Substitutions in a minibinder against a peroxiredoxin

The target was a thioredoxin-dependent peroxiredoxin: MTLADGSAAPEFALPDQHGRTVRLAEFRGNQAVVLVFFPFAFSATCRSELGELQARRSEFGRAGAELVAVSVDSKYALRAWAEREGFEFPLLADFWPHGEVARAYGAFLDGAGHAARATFGIDRGGVIRSSFSSPPGVARPFAAYEATLATLASG

The starting design was a 69-residue minibinder: GEITRIRNPENPEGPTEDVFYDGEWHTAILIPYPEEDMAEFRFTDSNGEEVIVKLTDEEMYELFKAAYQ

The two are predicted to dock like this:
Amino acid sequence: MTLADGSAAPEFALPDQHGRTVRLAEFRGNQAVVLVFFPFAFSATCRSELGELQARRSEFGRAGAELVAVSVDSKYALRAWAEREGFEFPLLADFWPHGEVARAYGAFLDGAGHAARATFGIDRGGVIRSSFSSPPGVARPFAAYEATLATLASG
Amino acid sequence: GEITRIRNPENPEGPTEDVFYDGEWHTAILIPYPEEDMAEFRFTDSNGEEVIVKLTDEEMYELFKAAYQ
Repeated sequence: MTLADGSAAPEFALPDQHGRTVRLAEFRGNQAVVLVFFPFAFSATCRSELGELQARRSEFGRAGAELVAVSVDSKYALRAWAEREGFEFPLLADFWPHGEVARAYGAFLDGAGHAARATFGIDRGGVIRSSFSSPPGVARPFAAYEATLATLASG
Repeated sequence: GEITRIRNPENPEGPTEDVFYDGEWHTAILIPYPEEDMAEFRFTDSNGEEVIVKLTDEEMYELFKAAYQ
């Protein structure tokens, strides 16, 4: 279940793969955020999805947005994965309490114990302007990211 | 004893990791202590006794890095 467009994006303060705390509030007034929840590190589907995001990362910057990904993995696992795969954008550890941020966004799958493949476009005012998700095992198409970036650039 | 290996990077089941300790694999809960730049593994051994291994963030990063090389 995704939060409705026009809702204030739930705040978060999570460590990235380097141990630095990344807060939603730090983007307020400066950048939009494309917040990408994903099930877990080292998954072949997640590798393919995030690999495409990394390859096209400059498109987010040109739209005035920062790409930020979130899973329930520890910061240690996320760093090892990011180094192996060459991911340079923040990967946030929604690890402890387990999935707390994903739950706040309505993106946690209780039966699975990890986040859904849900993405939220958050404008510079901290408001959700776009959201989309894919079913289990189905990658999010990049066209949905492009539509989100277009929405964030016009708002 | 000490933890010398980690596995199951492809099967994250919440806040647990499989760790190699004292000659055996265990499923351990990983508990972070961010104010101390530390974390610990907790598991129950084959005798039913709780084992706690607390490591610095640096040691944890190196352990995970070695597991995925």

All structures and effects on binding described here were computed, and none was measured.

The binder gathered around the target's helical Tyr76, using Leu30 and Ala39 from its strands and Asp57, Met60, Tyr61 and Phe64 from its helix. Binder Pro15, Leu30 and Pro32 met a target loop carrying Phe95, Trp96 and His98, while binder Tyr68 lay against Phe42 and Ala80. Each variant was built on the best design so far, called the reference, initially the starting design.

F64L scored far below the reference. The binder's Phe64 had rested on target Tyr76 and Ala77, and with leucine no reliable pose emerged. The smaller side chain may have covered that helical surface less well.

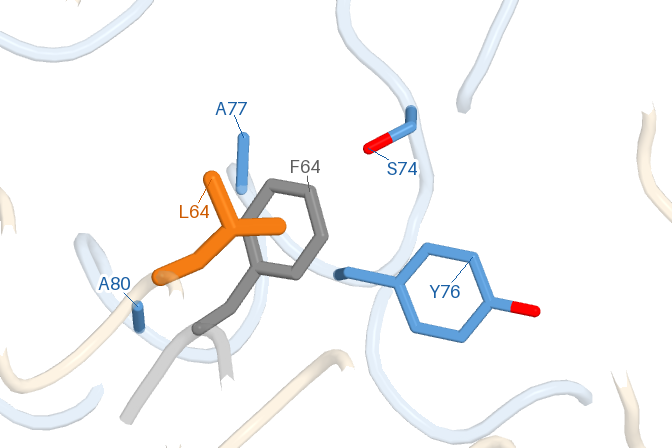
F64L beside target Tyr76 and Ala77, with the old side chain gray, the new one orange and target residues blue. Throughout, dashed lines are the polar contacts of just the one model drawn; the text follows the consensus of the predictions, so the two can differ.

L30F gave a large predicted loss. Binder Leu30 had nestled against the target's Tyr76 and Phe95, and the variant could not be placed with confidence. A rigid ring may fit poorly beside those aromatic residues.

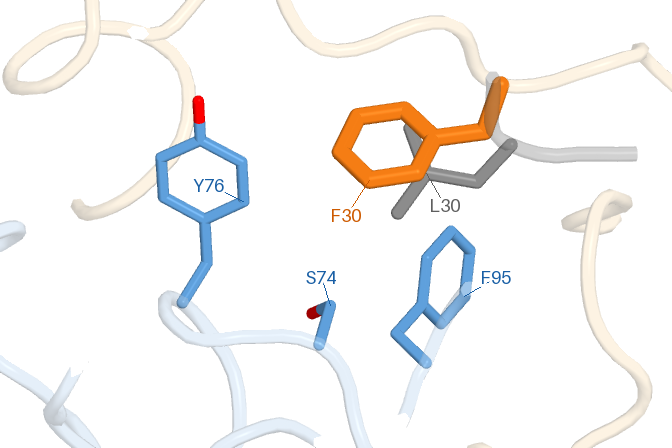
L30F with target Ser74, Tyr76 and Phe95.

P9I+L30F+M60Q was a far poorer predicted binder, with an uncertain pose. The binder's loop residue Pro9 had no consistent contact, while glutamine put a polar amide where Met60 had met target Tyr76. Since L30F was damaging alone, the other substitutions could not be judged.

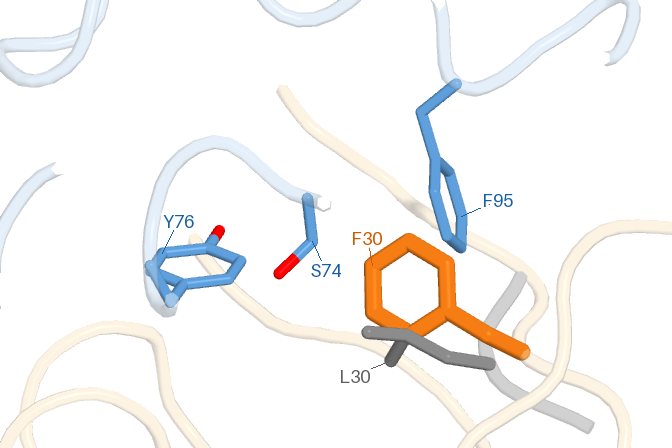
L30F near target Tyr76 and Phe95.

P9Y+D57M+F64L greatly reduced predicted binding and left the pose unresolved. Binder Asp57 had formed a salt bridge with target Lys75 and a hydrogen bond to Tyr76, and methionine lacks the carboxylate for these. However, F64L could have accounted for the loss by itself.

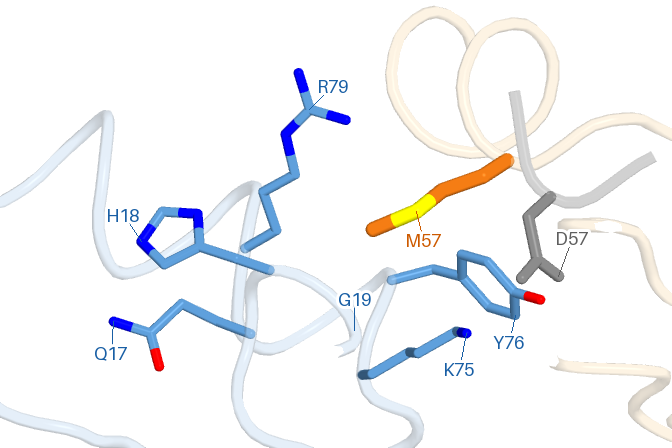
D57M near target Lys75, Tyr76 and Arg79.

With P12V+A39W+Y68V, predicted affinity was much lower, and no dependable pose was found. Binder Pro12 had only grazed target Phe40. Tryptophan may have crowded target Tyr76 where Ala39 had fitted, and valine offers less reach than Tyr68 toward Phe42 and Ala80, but these effects were not separated.

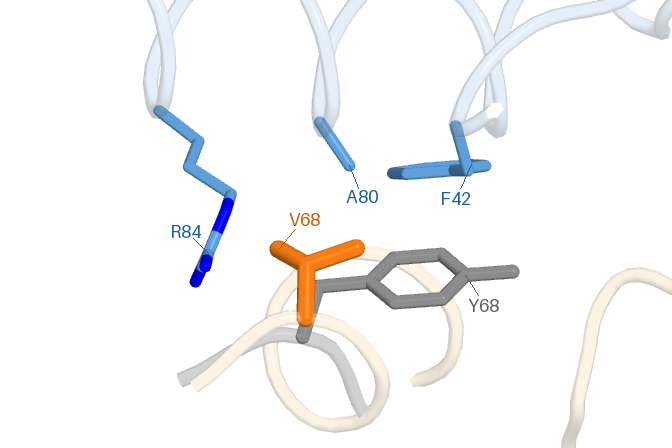
Y68V with target Phe42, Ala80 and Arg84.

P15F+D57Y+F64L scored far below the reference and had no credible placement. It put a bulky ring where binder Pro15 had met target Phe95, Trp96 and His98, and removed the charge facing Lys75. The presence of F64L again obscured what either change contributed.

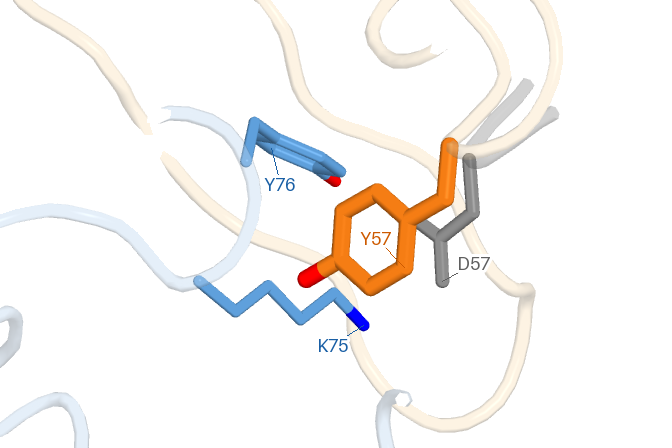
D57Y with target Lys75 and Tyr76, the variant laid onto the earlier design's pose.

P12Y+G14P+P15G improved predicted binding. In this binder loop, Tyr12 settled against target Phe40 and Pro14 against His98, where the old residues had made only glancing contact. Gly15 kept little of proline's contact with Phe95, Trp96 and His98. Elsewhere, binder Pro32 eased away from Phe95, and the backbone of Tyr68 gained a hydrogen bond to target Arg84. An added ring and a relocated proline may have suited this aromatic surface, though the credit belonged to the set. All three were carried forward as the new reference.

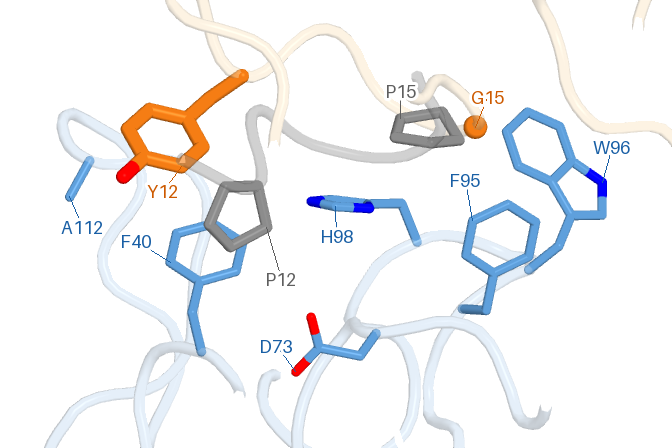
P15G and P12Y with target Phe40, Phe95, Trp96 and His98.

Y61V was a poorer predicted binder. The binder's Tyr61 had hydrogen-bonded to the backbone of target Gln17 and Gly19 and leaned on Lys75, Tyr76 and Arg79. Valine, short and without a hydroxyl, kept only the packing with Tyr76 and Arg79. A new salt bridge from binder Glu58 to Arg79, and contact between binder Lys65 and Ala80, apparently did not compensate.

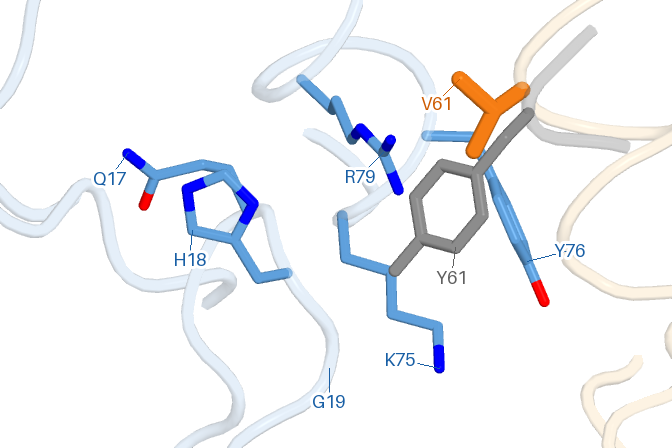
Y61V among target Gln17, Gly19, Lys75, Tyr76 and Arg79.

L30M produced a large predicted loss, although methionine still reached target Tyr76 and Phe95. Binder Tyr61 left Lys75, Tyr76 and the Gln17 backbone for Ala80 and Glu83, and Glu58 paired with target Arg79. Leucine's branched shape may support the surrounding interface better than a flexible chain does.

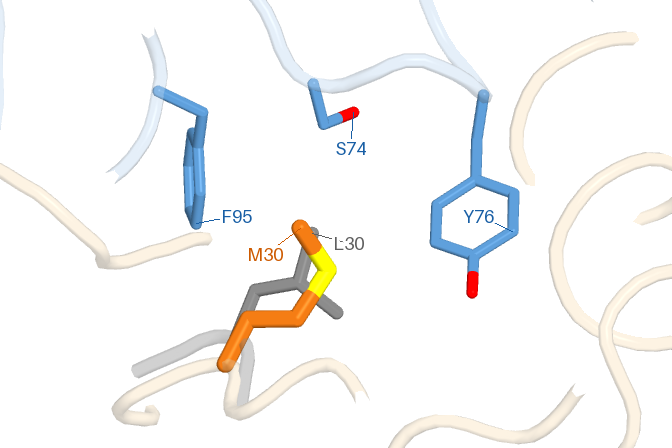
L30M beside target Tyr76 and Phe95.

A39M scored far below the reference, with no trustworthy pose. The binder's alanine had sat directly against target Tyr76. Together with the earlier tryptophan variant, this suggested little room for a larger side chain.

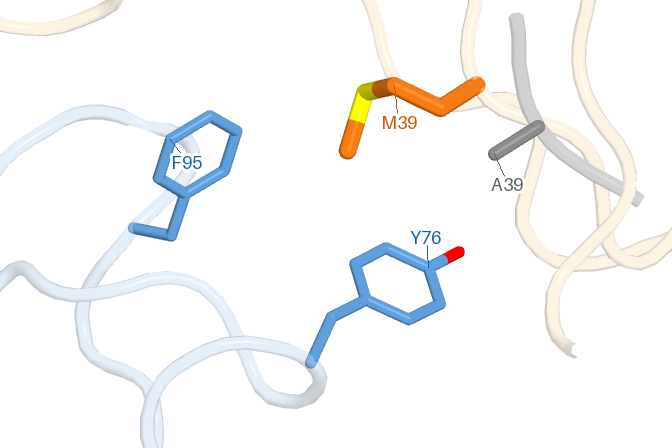
A39M with target Tyr76 and Phe95.

Y12I+G15I+D57Y had much lower predicted affinity and an indeterminate pose. It removed the binder's ring from target Phe40, replaced a flexible loop glycine with a branched residue, and took away the charge paired with Lys75. Any of these could have mattered.

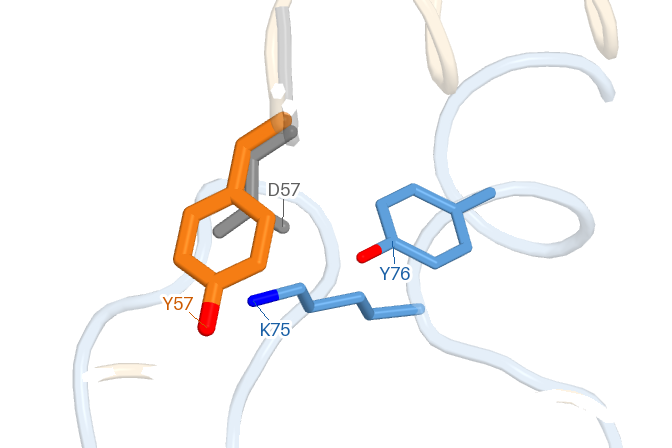
D57Y near target Lys75 and Tyr76, with the variant superimposed on the earlier design's pose.

L30S reduced predicted binding. Serine lost leucine's contact with target Tyr76 and scarcely reached Phe95, probably leaving this hydrophobic site underfilled. The binder shifted: Tyr12 picked up target Phe42 and Asp73, Pro14 moved from His98 to Phe40, and Tyr68 lost its hydrogen bond to Arg84.

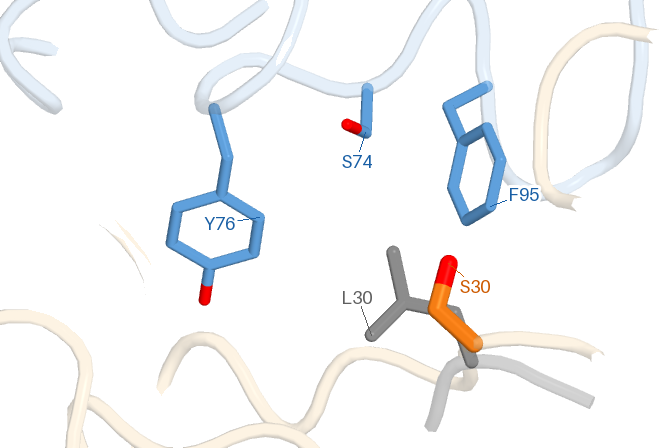
L30S with target Ser74, Tyr76 and Phe95.

Y12F+L30F+K65Y was a far poorer predicted binder. The binder's Phe12 lay against target Val72, His98 and Gly113 instead of Phe40. Phe30 kept Tyr76 and Phe95 and added Ser74, while Tyr65 gave up the salt bridge that Lys65 had made with target Glu83. That lost pairing may have contributed, but L30F had already been costly alone in the starting design.

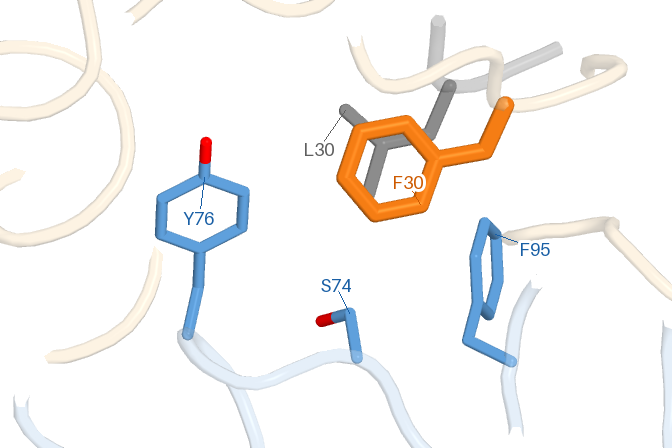
L30F against target Ser74, Tyr76 and Phe95.

M38F brought a predicted loss. Old and new side chains at this binder strand position both merely brushed target Tyr76, so direct contacts did not explain it. The effect may have been indirect, since binder Tyr61 again traded Gln17, Lys75 and Tyr76 for Ala80 and Glu83.

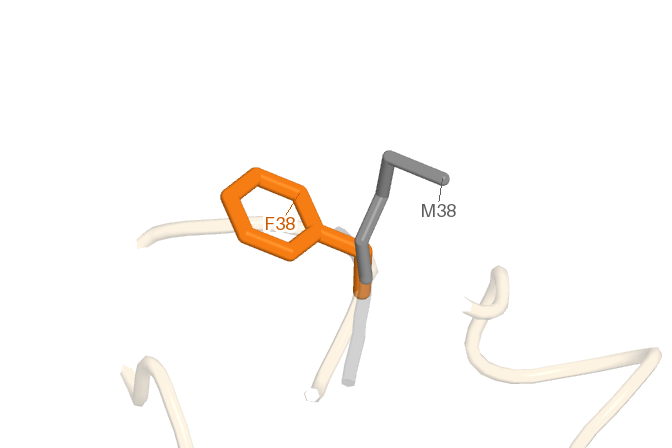
M38F, with no target residue close enough to be drawn.

P32E scored above the reference. Binder Pro32 had only skimmed target Phe95, and glutamate made light contact with Lys75, Tyr76 and Phe95, while binder Tyr12 gained packing with His114. A negative charge near Lys75 may have helped, as might removing proline from a strand, but no salt bridge appeared and the cause remained uncertain. This variant became the reference.

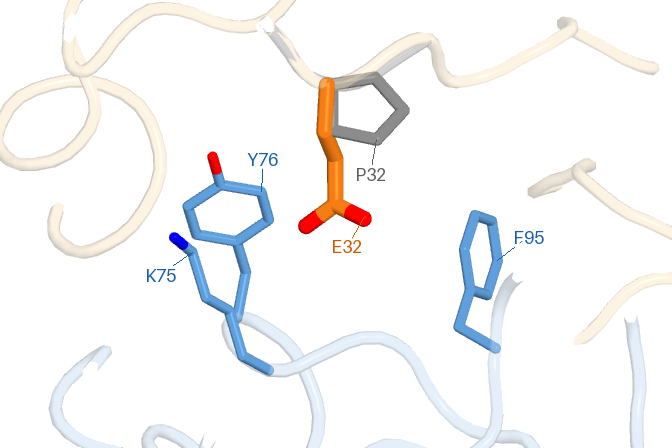
P32E near target Lys75, Tyr76 and Phe95.

M38A left predicted binding essentially unchanged and was not kept. Like methionine, alanine was only marginally in touch with target Tyr76, suggesting that the binder gained little from a long side chain here.

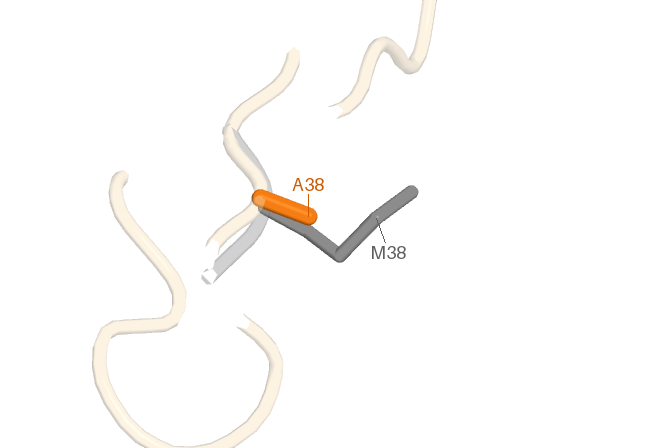
M38A, with no target residue within drawing range.

N8G+E17R+F64Y greatly lowered predicted affinity. Glycine removed binder Asn8's hydrogen bond to the backbone of target Ala41, and arginine lost Glu17's faint contact with Ser74 and Ala77. Tyr64 still covered Tyr76 and Ala77. Elsewhere, binder Tyr12 came away from Phe40 and His114, and Leu30 from Tyr76, which new contacts from Glu58 and Tyr61 apparently could not offset. No single substitution could be blamed.

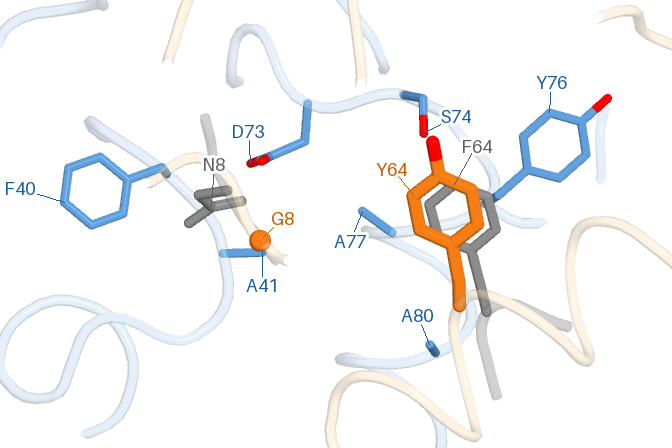
F64Y and N8G with target Phe40, Ala41, Tyr76 and Ala77.

The best design carried P12Y+G14P+P15G+P32E and scored far above the starting design, with a confidently modelled interface.

Its sequence was: GEITRIRNPENYEPGTEDVFYDGEWHTAILIEYPEEDMAEFRFTDSNGEEVIVKLTDEEMYELFKAAYQ

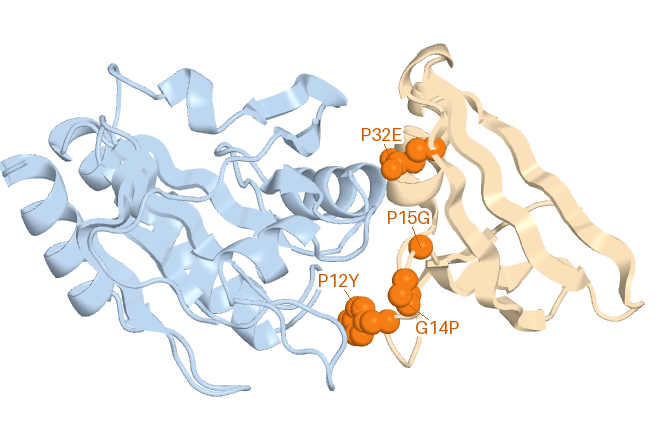
The final complex, with the target pale blue, the binder pale orange and side chains that differ from the start as orange spheres.

The predictions favor a close fit around target Tyr76: branched leucine at binder position 30, small alanine at 39, an aromatic ring at 64, and tyrosine at 61 to reach the backbone of Gln17 and Gly19. Met60, Tyr68 and the polar partners of the target (Asp57 for Lys75, Lys65 for Glu83 and Asn8 for the Ala41 backbone) also appear worth keeping, although they were changed only in combinations.

Predicted gains came at the margins, from the Tyr12, Pro14 and Gly15 loop facing target Phe40 and His98, and from glutamate at 32. The predictions argue against adding bulk at 38 or 39, shrinking 61 or 64, or replacing Leu30 with a larger, more flexible or small polar side chain.